The starting design was an antibody Fv, made of heavy-chain (HC) and light-chain (LC) variable domains, and it had no reliably predicted way of sitting on its target, the doublecortin domain of human doublecortin domain-containing protein 2.

Target sequence: KSVLVYRNGDPFYAGRRVVIHEKKVSSFEVFLKEVTGGVQAPFGAVRNIYTPRTGHRIRKLDQIQSGGNYVAGGQEAFKKLNYL

Starting design: VH: EVQLLESGGGLVQPGGSLRLSCAASGFTVSSYFMSWVRQAPGKGLEWVSSISWGDGDTYYADSVKGRFTISRDNSKNTLYLQMNSLRAEDTAVYYCAREPGGRSLRKEDQAVWGQGTTVTVSS VL: QAVLTQPASLSASPGASASLTCTLRSGLSFDGYFVYWYQQKPGSPPQYLLRYHTDSVKQQGSGVPSRFSGSKDASANAGILLISGLQSEDEADYYCMIHISFRGVFGGGTKLTVL

All structures and changes in binding described here were computed, and none was checked by experiment. Residues are numbered sequentially along each chain, not by an antibody scheme. Each mutant was made from the best design so far, called the template.

The first mutant combined HC p.Asp55Gly in CDR-H2, LC p.Phe34Tyr in CDR-L1 and LC p.Val57Leu in CDR-L2. Without a settled pose, the old residues had no assignable partners. Binding-wise, the variant was predicted to be about unchanged. Removing a charge, adding a hydroxyl and lengthening an aliphatic side chain left the placement uncertain, and the template was kept.

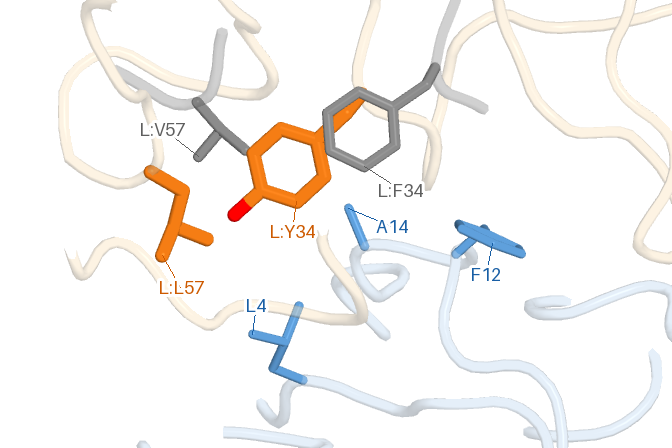
LC p.Phe34Tyr and p.Val57Leu near target Leu4, Phe12 and Ala14, with old side chains gray, new ones orange and target residues blue. Only one of the repeated predictions is pictured each time, with dashes for its possible hydrogen bonds; the text counts only contacts that most of the models share.

LC p.Phe34Tyr was then tried alone. With this substitution, the modelled association with the target seemed to hold. The extra hydroxyl brought no defined pose and was not carried forward.

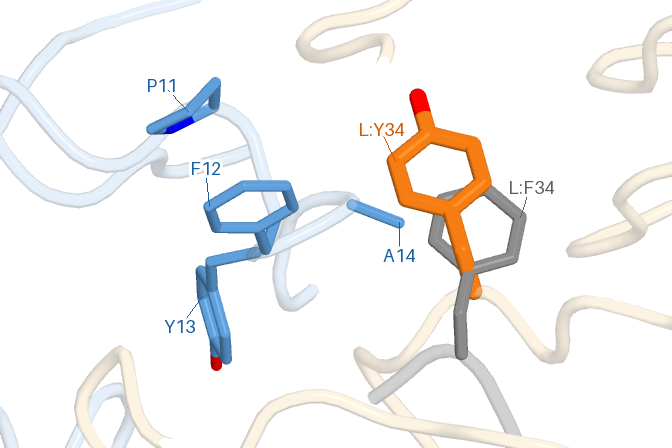
LC p.Phe34Tyr with target Pro11, Phe12, Tyr13 and Ala14.

The next mutant exchanged CDR-L1 rings for aliphatic side chains through LC p.Phe34Leu and p.Tyr36Ile, and added LC p.His99Tyr in CDR-L3. With these in place, the binder appeared to underperform the template in the prediction. There were no dependable contacts to explain the loss, and all three were dropped.

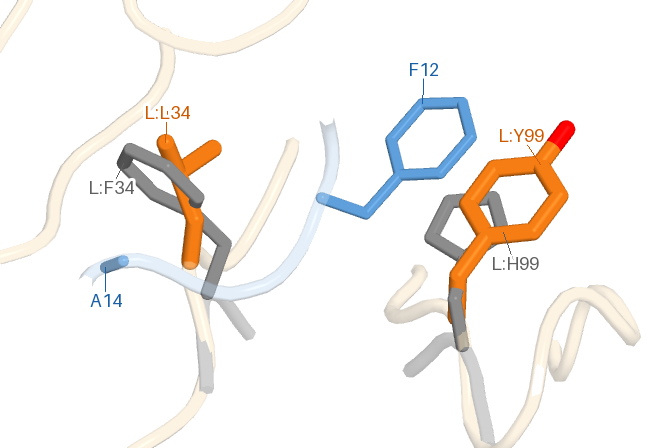
LC p.Phe34Leu and p.His99Tyr with target Phe12 and Ala14.

HC p.Gly102Trp put a bulky ring into CDR-H3, while LC p.Asp31Gln removed a negative charge from CDR-L1. The computed result was probably a slightly worse binder. The pose remained unresolved, neither substitution could be singled out, and the template stayed.

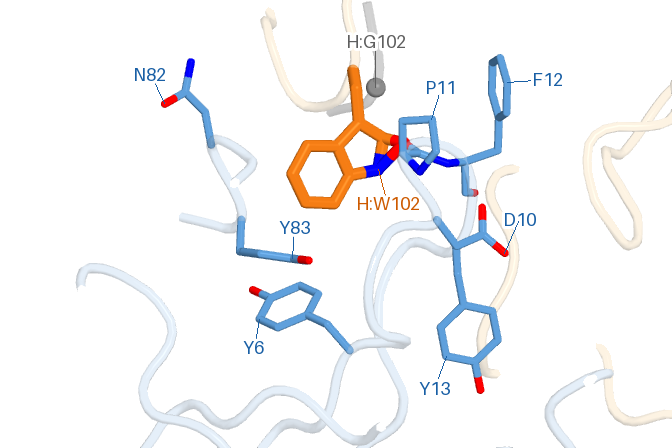
HC p.Gly102Trp with target residues including Tyr6, Pro11, Phe12 and Tyr83.

In CDR-L3, LC p.Ser101Asp added an acid and LC p.Phe102Gly removed an aromatic side chain. With both in place, the binder was predicted to underperform the template. Glycine can loosen a loop, but no trustworthy pose was available to support that explanation. The pair was discarded.

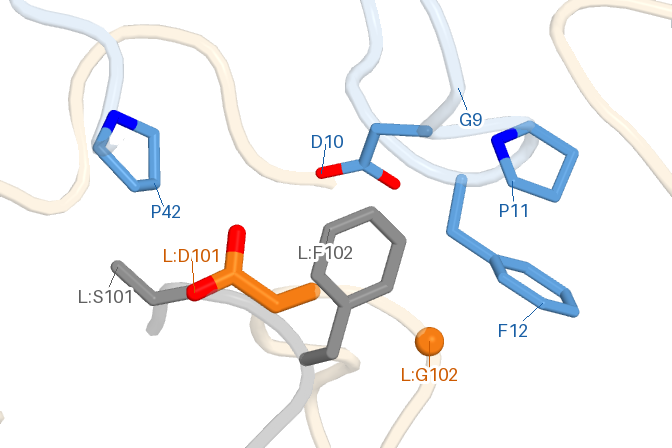
LC p.Ser101Asp and p.Phe102Gly with target Gly9 through Phe12 and Pro42.

Another mutant joined HC p.Trp53Tyr in CDR-H2, HC p.Arg103Met in CDR-H3 and LC p.Gly32Val in CDR-L1, again at positions with no known partners. Predicted binding improved, and this became the template. A defined pose now emerged. HC Tyr53 hydrogen-bonded to the backbone of target Gly9 and rested against target Pro11 and Leu81, while HC Met103 lay against target Tyr6 and Tyr83. LC Val32 touched target Tyr13 and formed a backbone-to-backbone hydrogen bond with target Ala14. This mutant alone could not show which substitution mattered.

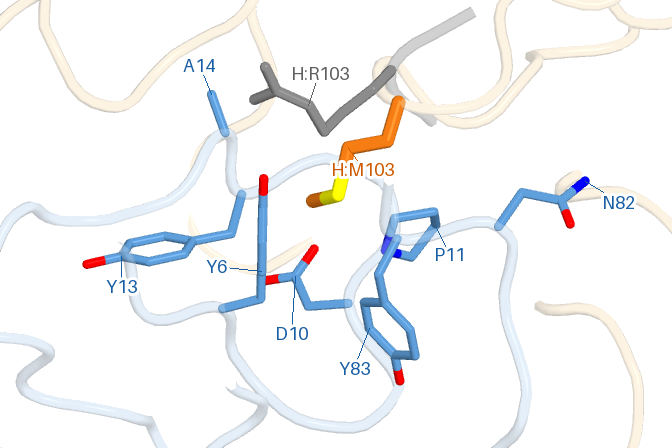
HC p.Arg103Met with target residues including Tyr6, Tyr13, Ala14 and Tyr83.

LC p.Ser29Trp changed a CDR-L1 residue with no persistent contact, and LC p.Phe102Val replaced a ring lying against target Asp10. With these substitutions, the modelled association seemed to improve, and both were kept. LC Val102 touched target Asp10 and Phe12, whereas LC Trp29 had no steady partner. Elsewhere, LC Asp31 gained a salt bridge to target Arg16, and HC Tyr53 left target Pro11 and gained a hydrogen bond to the backbone of target Asn82. The benefit may therefore have come from a wider resettling of the interface.

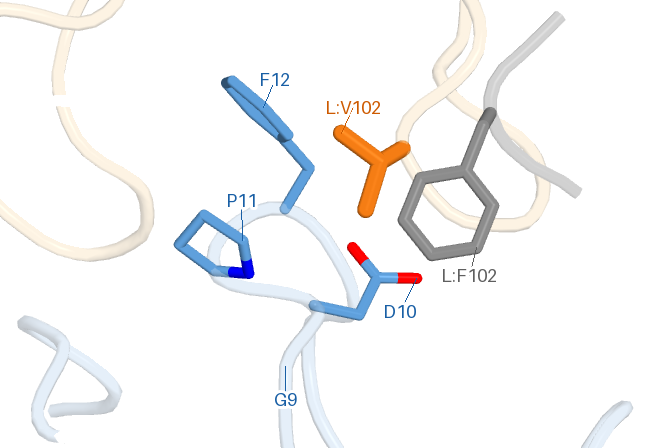
LC p.Phe102Val with target Gly9, Asp10, Pro11 and Phe12.

HC p.Gly102Ser was paired with LC p.His99Tyr. The glycine had shared a backbone hydrogen bond with target Pro11, and the histidine had leaned on target Phe12. With the pair in place, the modelled binder appeared to fall slightly short of the template, which was retained. HC Ser102 kept the backbone bond, added hydrogen bonds to the backbone of target Pro11 and Phe12, and touched Phe12, as did LC Tyr99. LC Phe34, however, lost contact with target Ala14. The added bonds may not have repaid the cost of fitting larger residues around target Phe12.

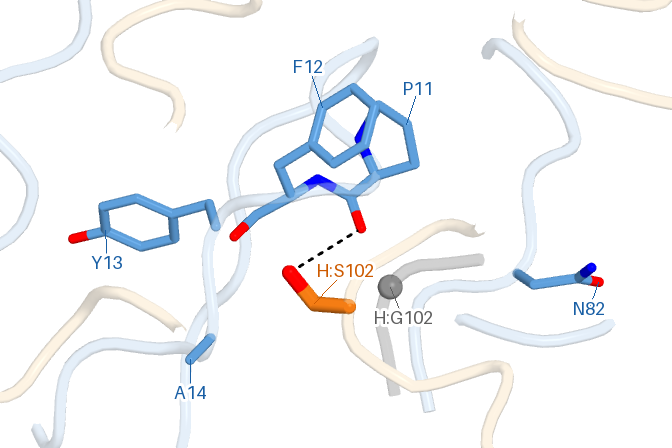
HC p.Gly102Ser with target Pro11 through Ala14 and Asn82.

LC p.Val32Gly restored the original residue where valine had touched target Tyr13 and bonded through its backbone to target Ala14. The prediction indicated a probably better binder, and it became the template. LC Gly32 made backbone hydrogen bonds with both Ala14 and Gly15 of the target. LC Trp29 now reached target Arg16 and Gln40, and HC Met103 reached target Ala14, although HC Gly102 lost its bond to target Pro11 and LC Val102 its packing against target Asp10. Removing the side chain likely let CDR-L1 lie closer along the target backbone.

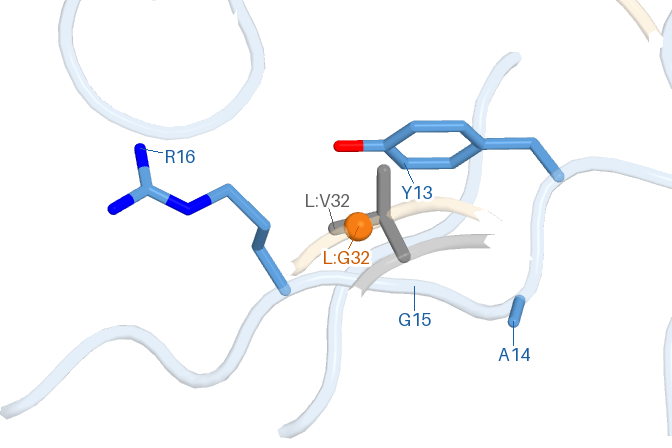
LC p.Val32Gly with target Tyr13, Ala14, Gly15 and Arg16.

HC p.Met103Lys replaced a side chain nestled among target Tyr6, Ala14, Tyr83 and Leu84. With lysine in place, the binder was predicted to outperform the template slightly, and the substitution was adopted. Lysine still touched target Tyr6, Ala14 and Leu84 and added a hydrogen bond to the backbone of target Tyr13. Its hydrocarbon stem plausibly stood in for methionine while its amine supplied a donor. Meanwhile, LC His53 lost a bond to the backbone of target Ala14, and LC Val102 eased away from target Phe12.

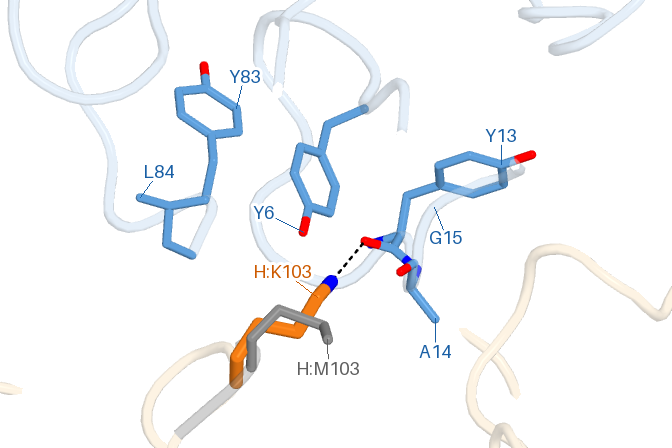
HC p.Met103Lys with target residues including Tyr6, Tyr13, Ala14 and Leu84.

HC p.Tyr53Trp brought back the starting residue where tyrosine had contacted target Leu81 and bonded to the backbone of target Asn82. Binding-wise, the variant was predicted to be impaired, so tyrosine stayed. Tryptophan gave up those contacts for target Pro11, which HC Phe33 no longer touched, and LC Ser101 lost its backbone bond to target Asp10. Gains by LC Trp29, His53 and Val102 did not compensate. The larger ring probably fitted this site less well, suggesting that tyrosine had contributed to the earlier triple mutant's gain.

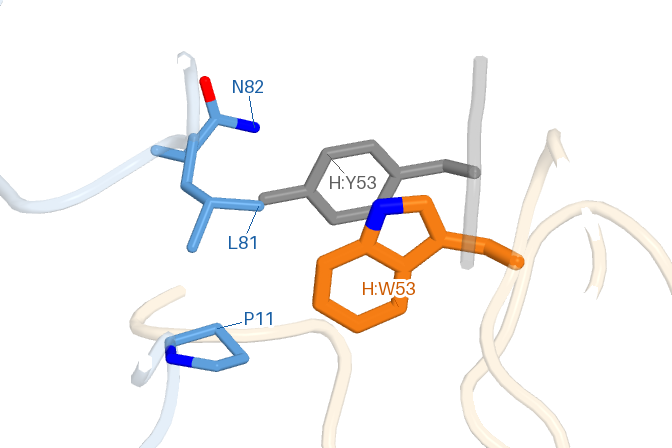
HC p.Tyr53Trp with target Pro11, Leu81 and Asn82.

LC p.Val102Leu lengthened a side chain that had only grazed target Gly9 through Phe12. With this substitution, the computed association seemed to deteriorate, and valine was retained. Leucine pressed against target Asp10, Pro11 and Phe12, and new polar contacts formed elsewhere with target Lys79 and Gln40. Yet HC Phe33 lost target Pro11, HC Tyr53 its bond to target Asn82, and LC Ser101 its bond to target Asp10. Tighter local packing may have pushed neighbouring loops out of position.

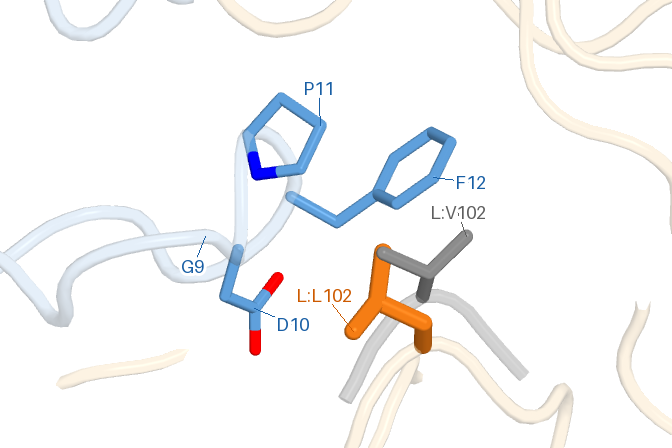
LC p.Val102Leu with target Gly9, Asp10, Pro11 and Phe12.

HC p.Tyr59Trp in CDR-H2 came with LC p.Ser101Tyr. The old tyrosine had hydrogen-bonded to target Lys79, and the serine backbone to target Asp10. The change was computed to be probably neutral and was not kept. HC Trp59 found no lasting partner, while LC Tyr101 lay against target Arg7, Asp10, Ala41 and Pro42, and CDR-L1 gained hydrogen bonds to target Gln40. Gains and losses may have cancelled.

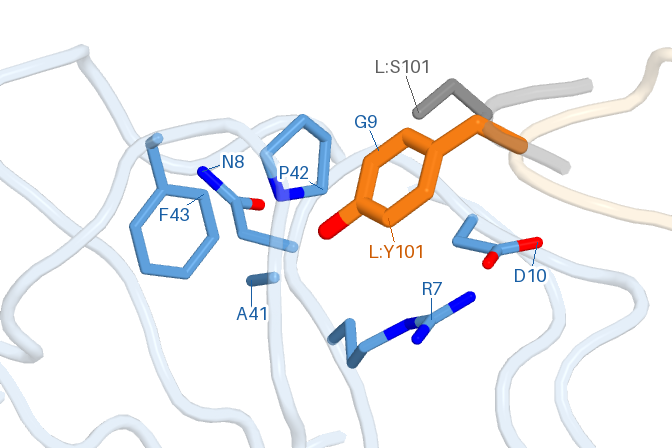
LC p.Ser101Tyr with target residues including Arg7, Asp10, Ala41 and Pro42.

HC p.Phe33Ile altered a CDR-H1 residue resting on target Pro11 and Phe12, and LC p.Ile100Phe a CDR-L3 residue that merely brushed target Asp10 and Pro42. With both in place, the modelled binder appeared to outbind the template slightly, and it took over that role. HC Ile33 kept the same partners, LC Phe100 settled against target Pro42, and LC Gly27, Leu28 and Trp29 gained contacts with target Gln40. Aromatic rings often stack well on proline, a plausible source of the gain, though neither substitution was tested alone.

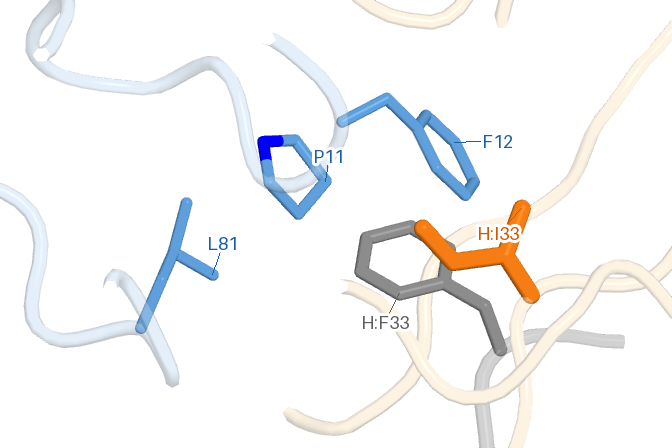
HC p.Phe33Ile with target Pro11, Phe12 and Leu81.

HC p.Lys103Arg replaced a lysine that by then touched target Tyr6, Ala14 and Leu84 and bonded to the backbone of target Pro11, Tyr13 and Tyr83. With arginine in place, the binder was predicted to roughly match the template, so lysine remained. Arginine contacted target Tyr6, Ala14 and Tyr83 and bonded to the backbone of target Tyr13 and Ala14. LC His53 gained bonds to the target backbone, while losses included the salt bridge from HC Asp57 to target Lys79. Either long, basic donor apparently suited this site.

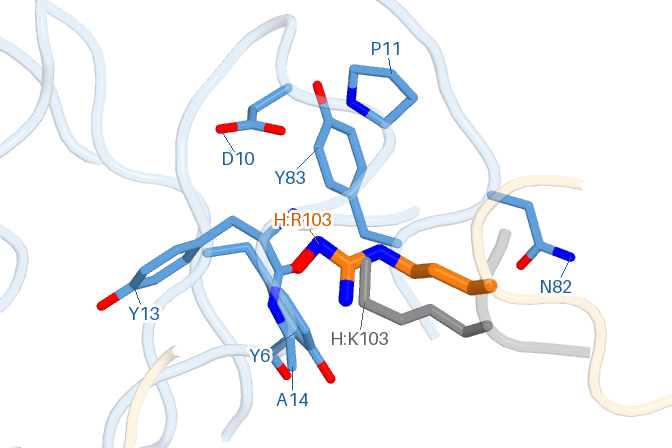
HC p.Lys103Arg with target residues including Tyr6, Tyr13, Ala14 and Tyr83.

LC p.Phe34Val shortened a side chain that had leaned on target Ala14. Binding-wise, the variant was predicted to be slightly improved, and it was adopted. Valine only skimmed target Phe12 and Ala14. HC Ile33 lost contact with target Pro11, and HC Lys103 with target Tyr6 and Ala14, so the contacts did not explain the gain.

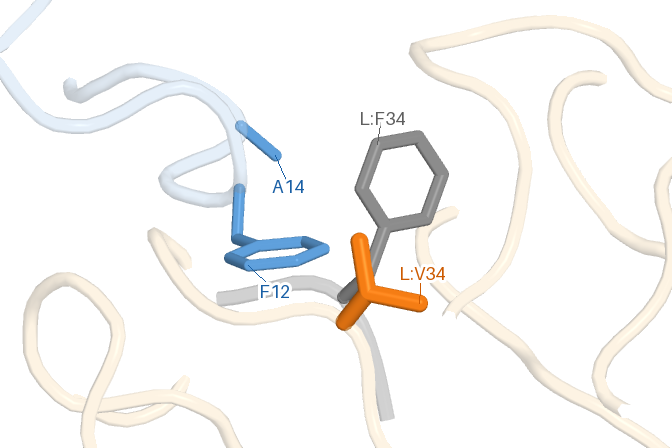
LC p.Phe34Val with target Phe12 and Ala14.

That mutant was the best design overall, predicted to bind far better than the start, with moderate confidence in its modelled interface. It carried HC p.Phe33Ile, p.Trp53Tyr and p.Arg103Lys, together with LC p.Ser29Trp, p.Phe34Val, p.Ile100Phe and p.Phe102Val.

Final design: VH: EVQLLESGGGLVQPGGSLRLSCAASGFTVSSYIMSWVRQAPGKGLEWVSSISYGDGDTYYADSVKGRFTISRDNSKNTLYLQMNSLRAEDTAVYYCAREPGGKSLRKEDQAVWGQGTTVTVSS VL: QAVLTQPASLSASPGASASLTCTLRSGLWFDGYVVYWYQQKPGSPPQYLLRYHTDSVKQQGSGVPSRFSGSKDASANAGILLISGLQSEDEADYYCMIHFSVRGVFGGGTKLTVL

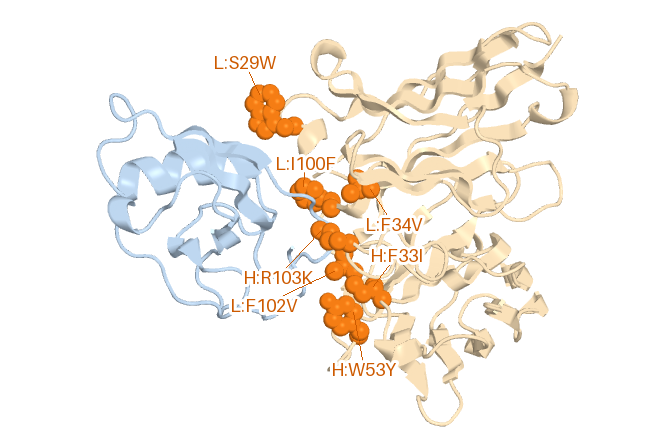
The final complex, with the target pale blue, the binder pale orange and side chains that differ from the start as orange spheres.

Taken together, the predictions favored a binder that gripped the target loop from Asp10 to Ala14 through both packing and backbone hydrogen bonds. HC Ile33, HC Glu99 and LC His99 surrounded target Phe12, LC Tyr33 met target Arg7 and Tyr13, and the LC Ser101 backbone bonded to target Asp10. The loop's backbone was best served by glycine at LC 32 and a long, basic donor, lysine or arginine, at HC 103. Around this centre, the favored design placed tyrosine at HC 53 against target Leu81, tryptophan at LC 29 against target Arg16, Gly38 and Gln40, and phenylalanine at LC 100 against target Pro42, although the latter two were never tested alone. Acidic side chains at HC 57 and LC 31 paired with target Lys79 and Arg16, respectively.

Compact valines were preferred at LC 34 and LC 102. The predictions disfavored tryptophan at HC 53, valine at LC 32 and leucine at LC 102. With less certainty, because the substitutions came in combinations, they also argued against replacing HC Gly102, putting tyrosine at LC 99, or pairing aspartate at LC 101 with glycine at LC 102. Near the central target loop, they generally favored side chains that left room for their neighbours over those that added bulk.